Side-chain substitutions in a minibinder against KhpA

The starting design is a 75-residue minibinder that lays two helices against a largely hydrophobic helical face of KhpA, a bacterial RNA-binding protein. Every structure and binding effect described here is predicted; nothing has been measured.

Target sequence: MKEFILFIVKHLVDNPDAVVVNEVDGERTVVYELRVGQGDMGKVIGKRGQTAKSIRTLLAAASAKTGKRAVLEILE

Starting binder sequence: VIEAVKAFVAFLKANPKDNIPAIKPVLHIFRLLLKKLEAKNKAQGGKDPSVKQQIKELKELIQELEDTLDDAEHN

At the binder's N-terminus and along helix 1, V1 and V5 meet target F7, F8 rests on target F4 and L58, and F11 reaches target A61 and K65. On helix 2, P25 sits against target S54 and T57, I29 nestles among target I8, S54, I55 and L58, and L33 covers target F7 and H11. Binder H28 hydrogen-bonds to target T51, and binder K36 forms a salt bridge with target D14. Each step substitutes binder residues in the running best, and only a variant that ranks better replaces it.

Step 1, L33→H/K36→P, ranks worse than the start. No reliable pose emerges. Proline probably disturbs helix 2 and cannot pair with target D14, while histidine is a more polar neighbour for target F7, but the two effects cannot be separated.

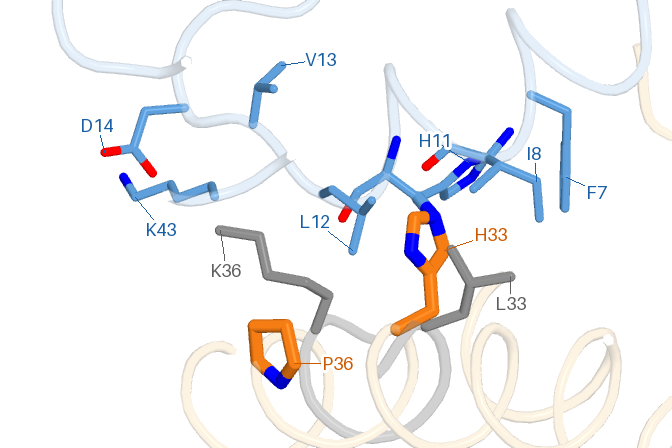
L33→H/K36→P near target F7, H11, L12 and D14, with old side chains gray, new ones orange and target residues blue. Throughout, dashed lines are the polar contacts of just the one model drawn; some don't hold up in repeat predictions, and the text doesn't count them.

Step 2, P25→A, comes out ahead in the prediction and is kept. Alanine stays against target S54 and T57 and adds target L58, although the backbone hydrogen bond to S54 disappears. A small side chain that favors helices may let this stretch settle more comfortably.

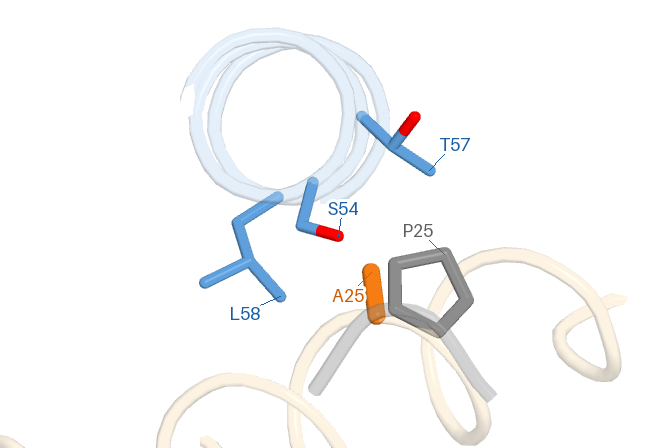
P25→A beside target S54, T57 and L58.

With A25→L/V26→Y/K36→V in step 3, predicted binding is far weaker. The binder cannot be placed with confidence. Two larger side chains may crowd the surface around target L58, and valine has no charge to offer target D14.

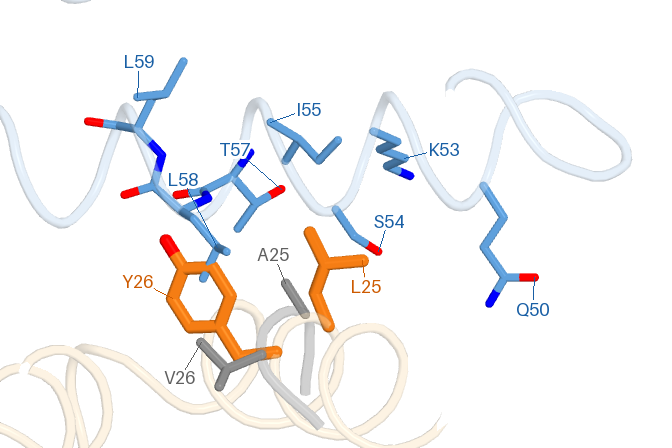
A25→L/V26→Y laid onto the earlier pose, near target S54, T57 and L58.

Step 4, H28→T/I29→K, scores far below the running best. Without a dependable pose, we can reason only from the old contacts. Lysine would bring a charge among target I8, I55 and L58, where burying it should be costly, and threonine may not reach target T51 as histidine does.

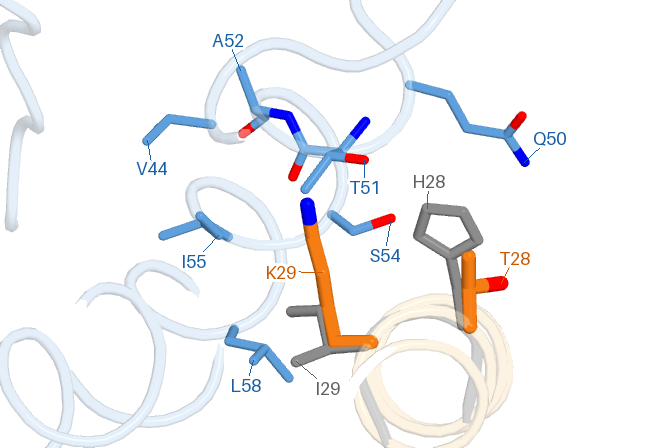
H28→T/I29→K laid onto the earlier pose, near target T51, S54, I55 and L58.

Step 5 combines F11→L/A25→L/L37→M and ranks far worse. Its placement is uncertain. The substitutions alter the contact with target K65, add bulk beside target S54 and change a residue that only grazes target H11; any of them could contribute.

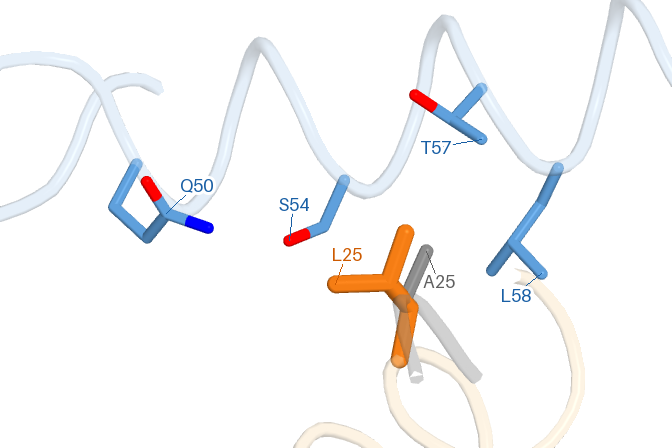
A25→L near target Q50, S54, T57 and L58.

In step 6, L33→Q/K36→H leaves the ranking about level and is not kept. Binder Q33 hydrogen-bonds to the backbone of target I8, and H36 trades the salt bridge for a hydrogen bond to the backbone of target V13. This edge seems to tolerate polar side chains that find partners.

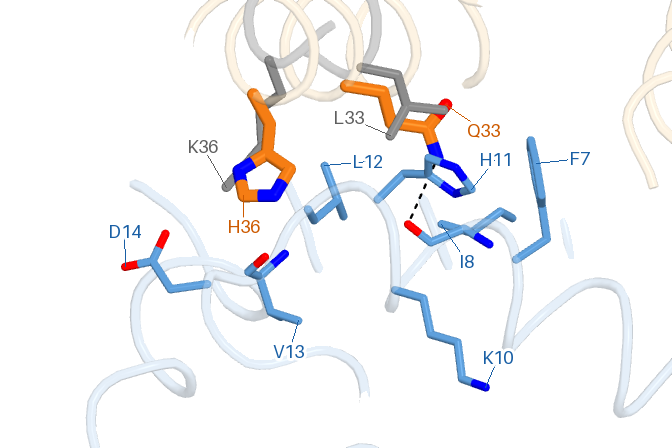
L33→Q/K36→H near target I8, H11, L12, V13 and D14.

Step 7, V5→P, ranks about the same, so valine stays. Proline keeps the contacts with target F4 and F7. Elsewhere, binder F11 gains target A61 and A62 while the polar links to target T51 and D14 vanish, changes that may offset each other.

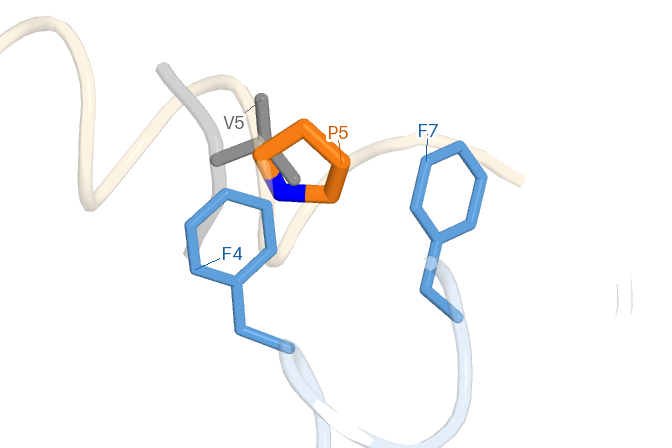
V5→P against target F4 and F7.

Step 8, I29→L/L33→V, scores above the running best and replaces it. Leucine holds target I8, S54 and I55 but leaves target L58, and valine exchanges target L12 for I8 while keeping H11. Binder V26 gains target F4, and binder H28 shifts its hydrogen bond from target T51 to S54. The pair may fit better around target I8, though neither substitution can take the credit alone. Notice that the gain comes despite losing the salt bridge to target D14.

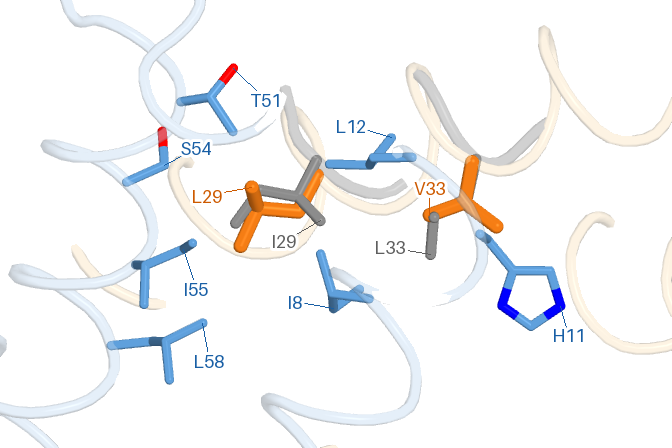
I29→L/L33→V among target I8, H11, L12, S54 and I55.

Predicted binding is essentially unchanged by K36→R in step 9, and lysine is retained. Where lysine only brushes the target, arginine lies on target L12, hydrogen-bonds to the backbone of target H11 and restores the salt bridge. It also approaches target K43, whose positive charge may cancel the benefit.

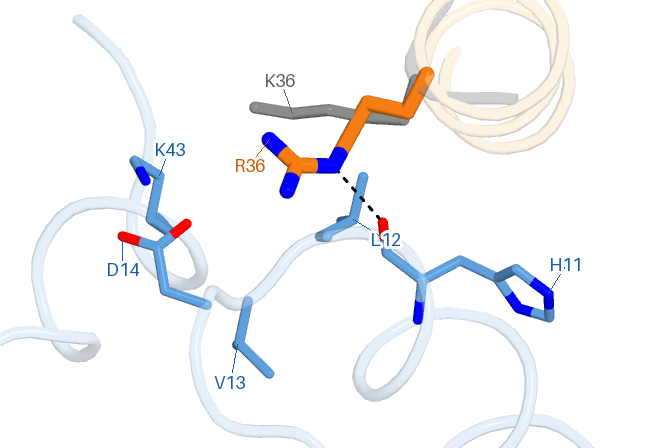
K36→R near target H11, L12, D14 and K43.

Step 10 tests A25→L alone, and it comes out behind in the prediction. Leucine adds target L58 to alanine's contacts, but binder F8 loses target L58 and A62, and binder H28 loses target Q50. Extra bulk here appears to disturb the neighbouring packing, which is also consistent with steps 3 and 5.

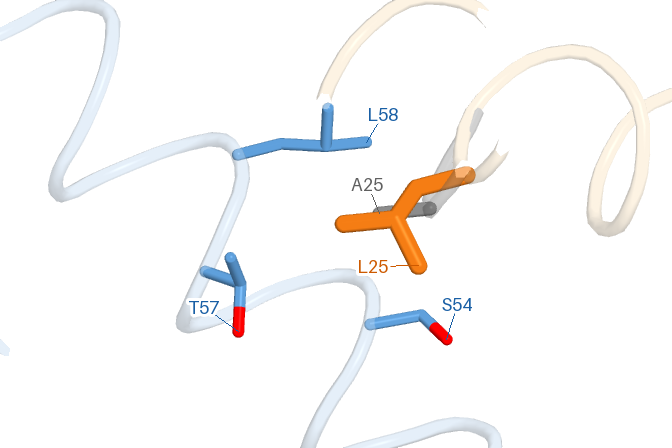
A25→L beside target S54, T57 and L58.

Step 11 applies V5→P to the current background and roughly ties, so it is set aside. Proline again takes over valine's contacts with target F4 and F7. Its position near the start of helix 1, where a missing backbone NH matters less, may explain the tolerance.

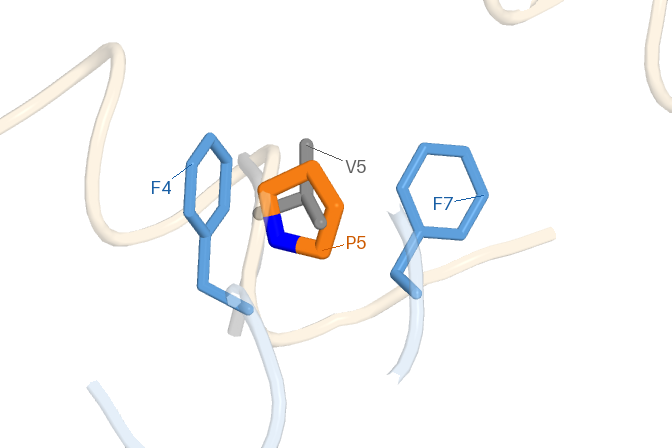
V5→P beside target F4 and F7.

Step 12, L29→M/F30→I/V33→L, ranks far worse. Methionine and leucine keep their predecessors' partners and add target T51 and F7, respectively. Isoleucine, however, loses the hold that binder F30 has on target F4 and I8. Removing that ring is a plausible cause, although it is not tested alone.

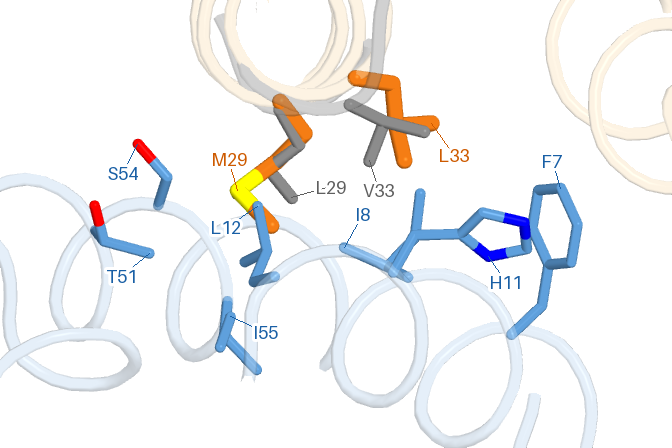
L29→M/V33→L near target F7, I8, H11, T51 and I55.

With F8→V in step 13, predicted binding is stronger, and the substitution is carried forward. Valine gives up target M1 and A62 but keeps target F4 and L58. Binder F11 now reaches target A61 and A62, and binder L29 reaches target F4. The smaller side chain seems to let its neighbours close in on the target.

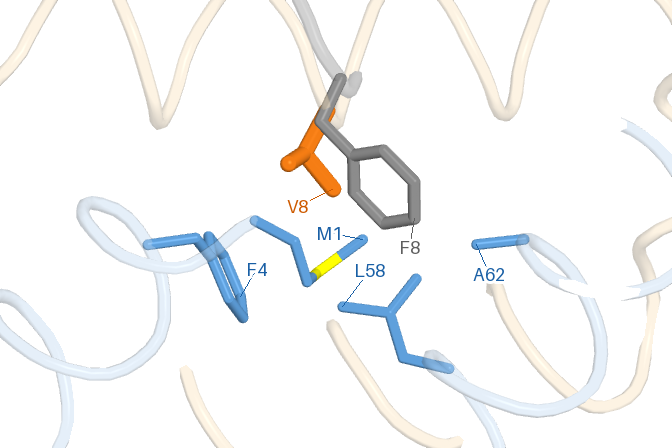
F8→V among target M1, F4, L58 and A62.

Step 14, N19→F/V33→A, scores below the running best. Phenylalanine makes fuller contact with target A61, but alanine retains only target H11, letting go of target F7 and I8. The lost hydrophobic packing probably outweighs the peripheral gain.

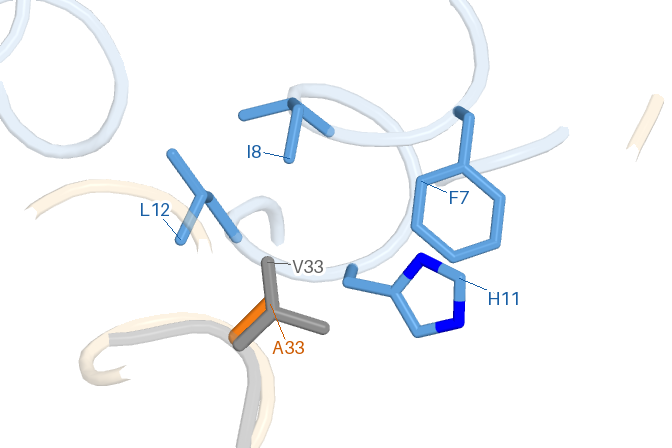
V33→A near target F7, I8, H11 and L12.

Step 15 returns to K36→R, which makes no appreciable difference to the ranking and is not adopted. Arginine hydrogen-bonds to the backbone of target H11 and L12 and pairs with target D14, again close to target K43. Added polar contacts need not improve a design.

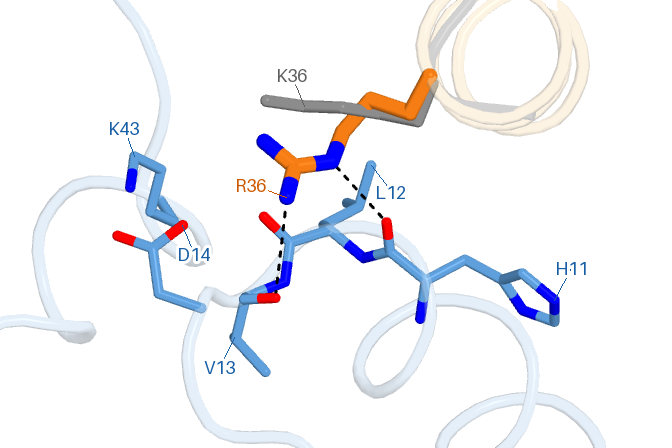
K36→R beside target H11, L12, D14 and K43.

Step 16, V1→S, ranks better and becomes the running best. Valine rests on target F7, whereas serine only skims target E3 and F7. Binder V5 regains target F4, and binder V33 loses target F7. The contacts do not clearly explain the gain; serine may simply suit the start of a helix.

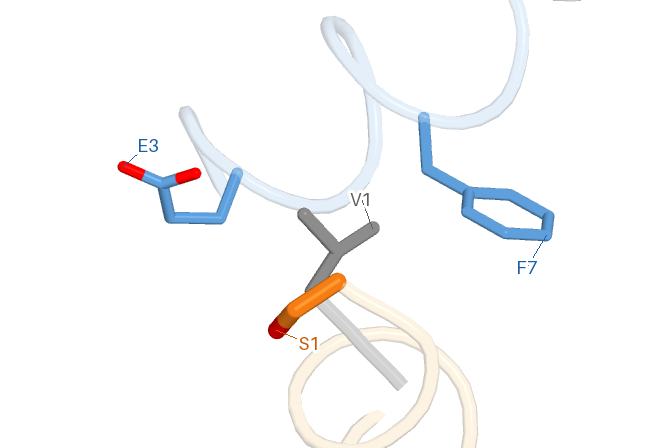
V1→S near target E3 and F7.

In step 17, A4→R/H28→E/F30→W comes out far behind in the prediction. Arginine forms a salt bridge with target E3 and glutamate hydrogen-bonds to target Q50 and S54, but tryptophan keeps only target F4 and loses target I8. As in step 12, suspicion falls on replacing binder F30, without proof.

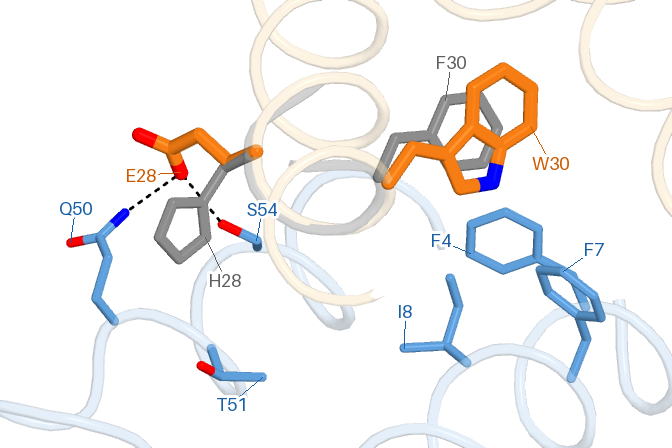
H28→E/F30→W near target F4, I8, Q50 and S54.

Step 18, V5→P/P21→A/E38→Q, scores above the running best and is kept. Binder P5 holds target F7 but not F4, while binder A4 picks up target F4, and binder I2 and V33 pick up target F7. Position 21 still only grazes target T57, and position 38 has no lasting target contact. Since V5→P alone is neutral in earlier backgrounds, the other substitutions may help through helix 2 itself, or the changed background may matter.

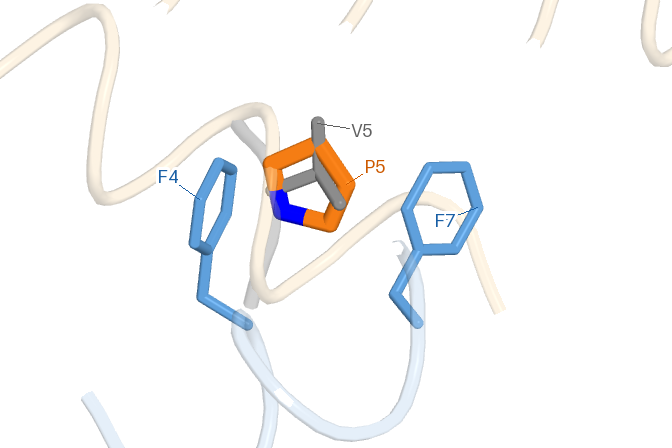
V5→P next to target F4 and F7.

This variant is the overall best and ranks far better than the start, with a confidently predicted interface. It carries V1→S/V5→P/F8→V/P21→A/P25→A/I29→L/L33→V/E38→Q.

Final binder sequence: SIEAPKAVVAFLKANPKDNIAAIKAVLHLFRLVLKKLQAKNKAQGGKDPSVKQQIKELKELIQELEDTLDDAEHN

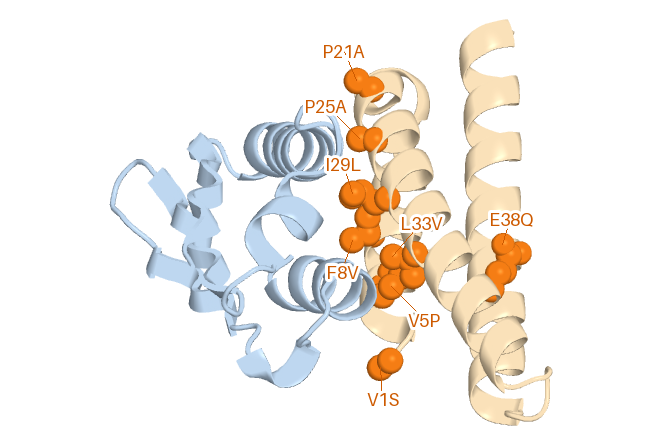
The whole final complex, with the target pale blue, the binder pale orange and side chains that differ from the start as orange spheres.

Against KhpA, the predictions favor closely fitted hydrophobic side chains over target F4, F7, I8, I55 and L58. Binder V8, V26, L29, F30 and V33 carry this core, with I2 and P5 on target F7 and F11 reaching target A61, A62 and K65. The preferred binder has valine rather than phenylalanine at 8, alanine rather than proline or leucine at 25, leucine at 29 paired with valine at 33, and a small polar serine at 1. Phenylalanine at 30 appears worth preserving.

The predictions disfavor bulk at binder position 25. On the less direct evidence of combined substitutions, they also disfavor a charge at 29, tyrosine at 26, alanine at 33 and proline at 36. Extra hydrogen bonds and salt bridges near target H11 and D14 bring no predicted gain, so the fit of the hydrophobic core comes first.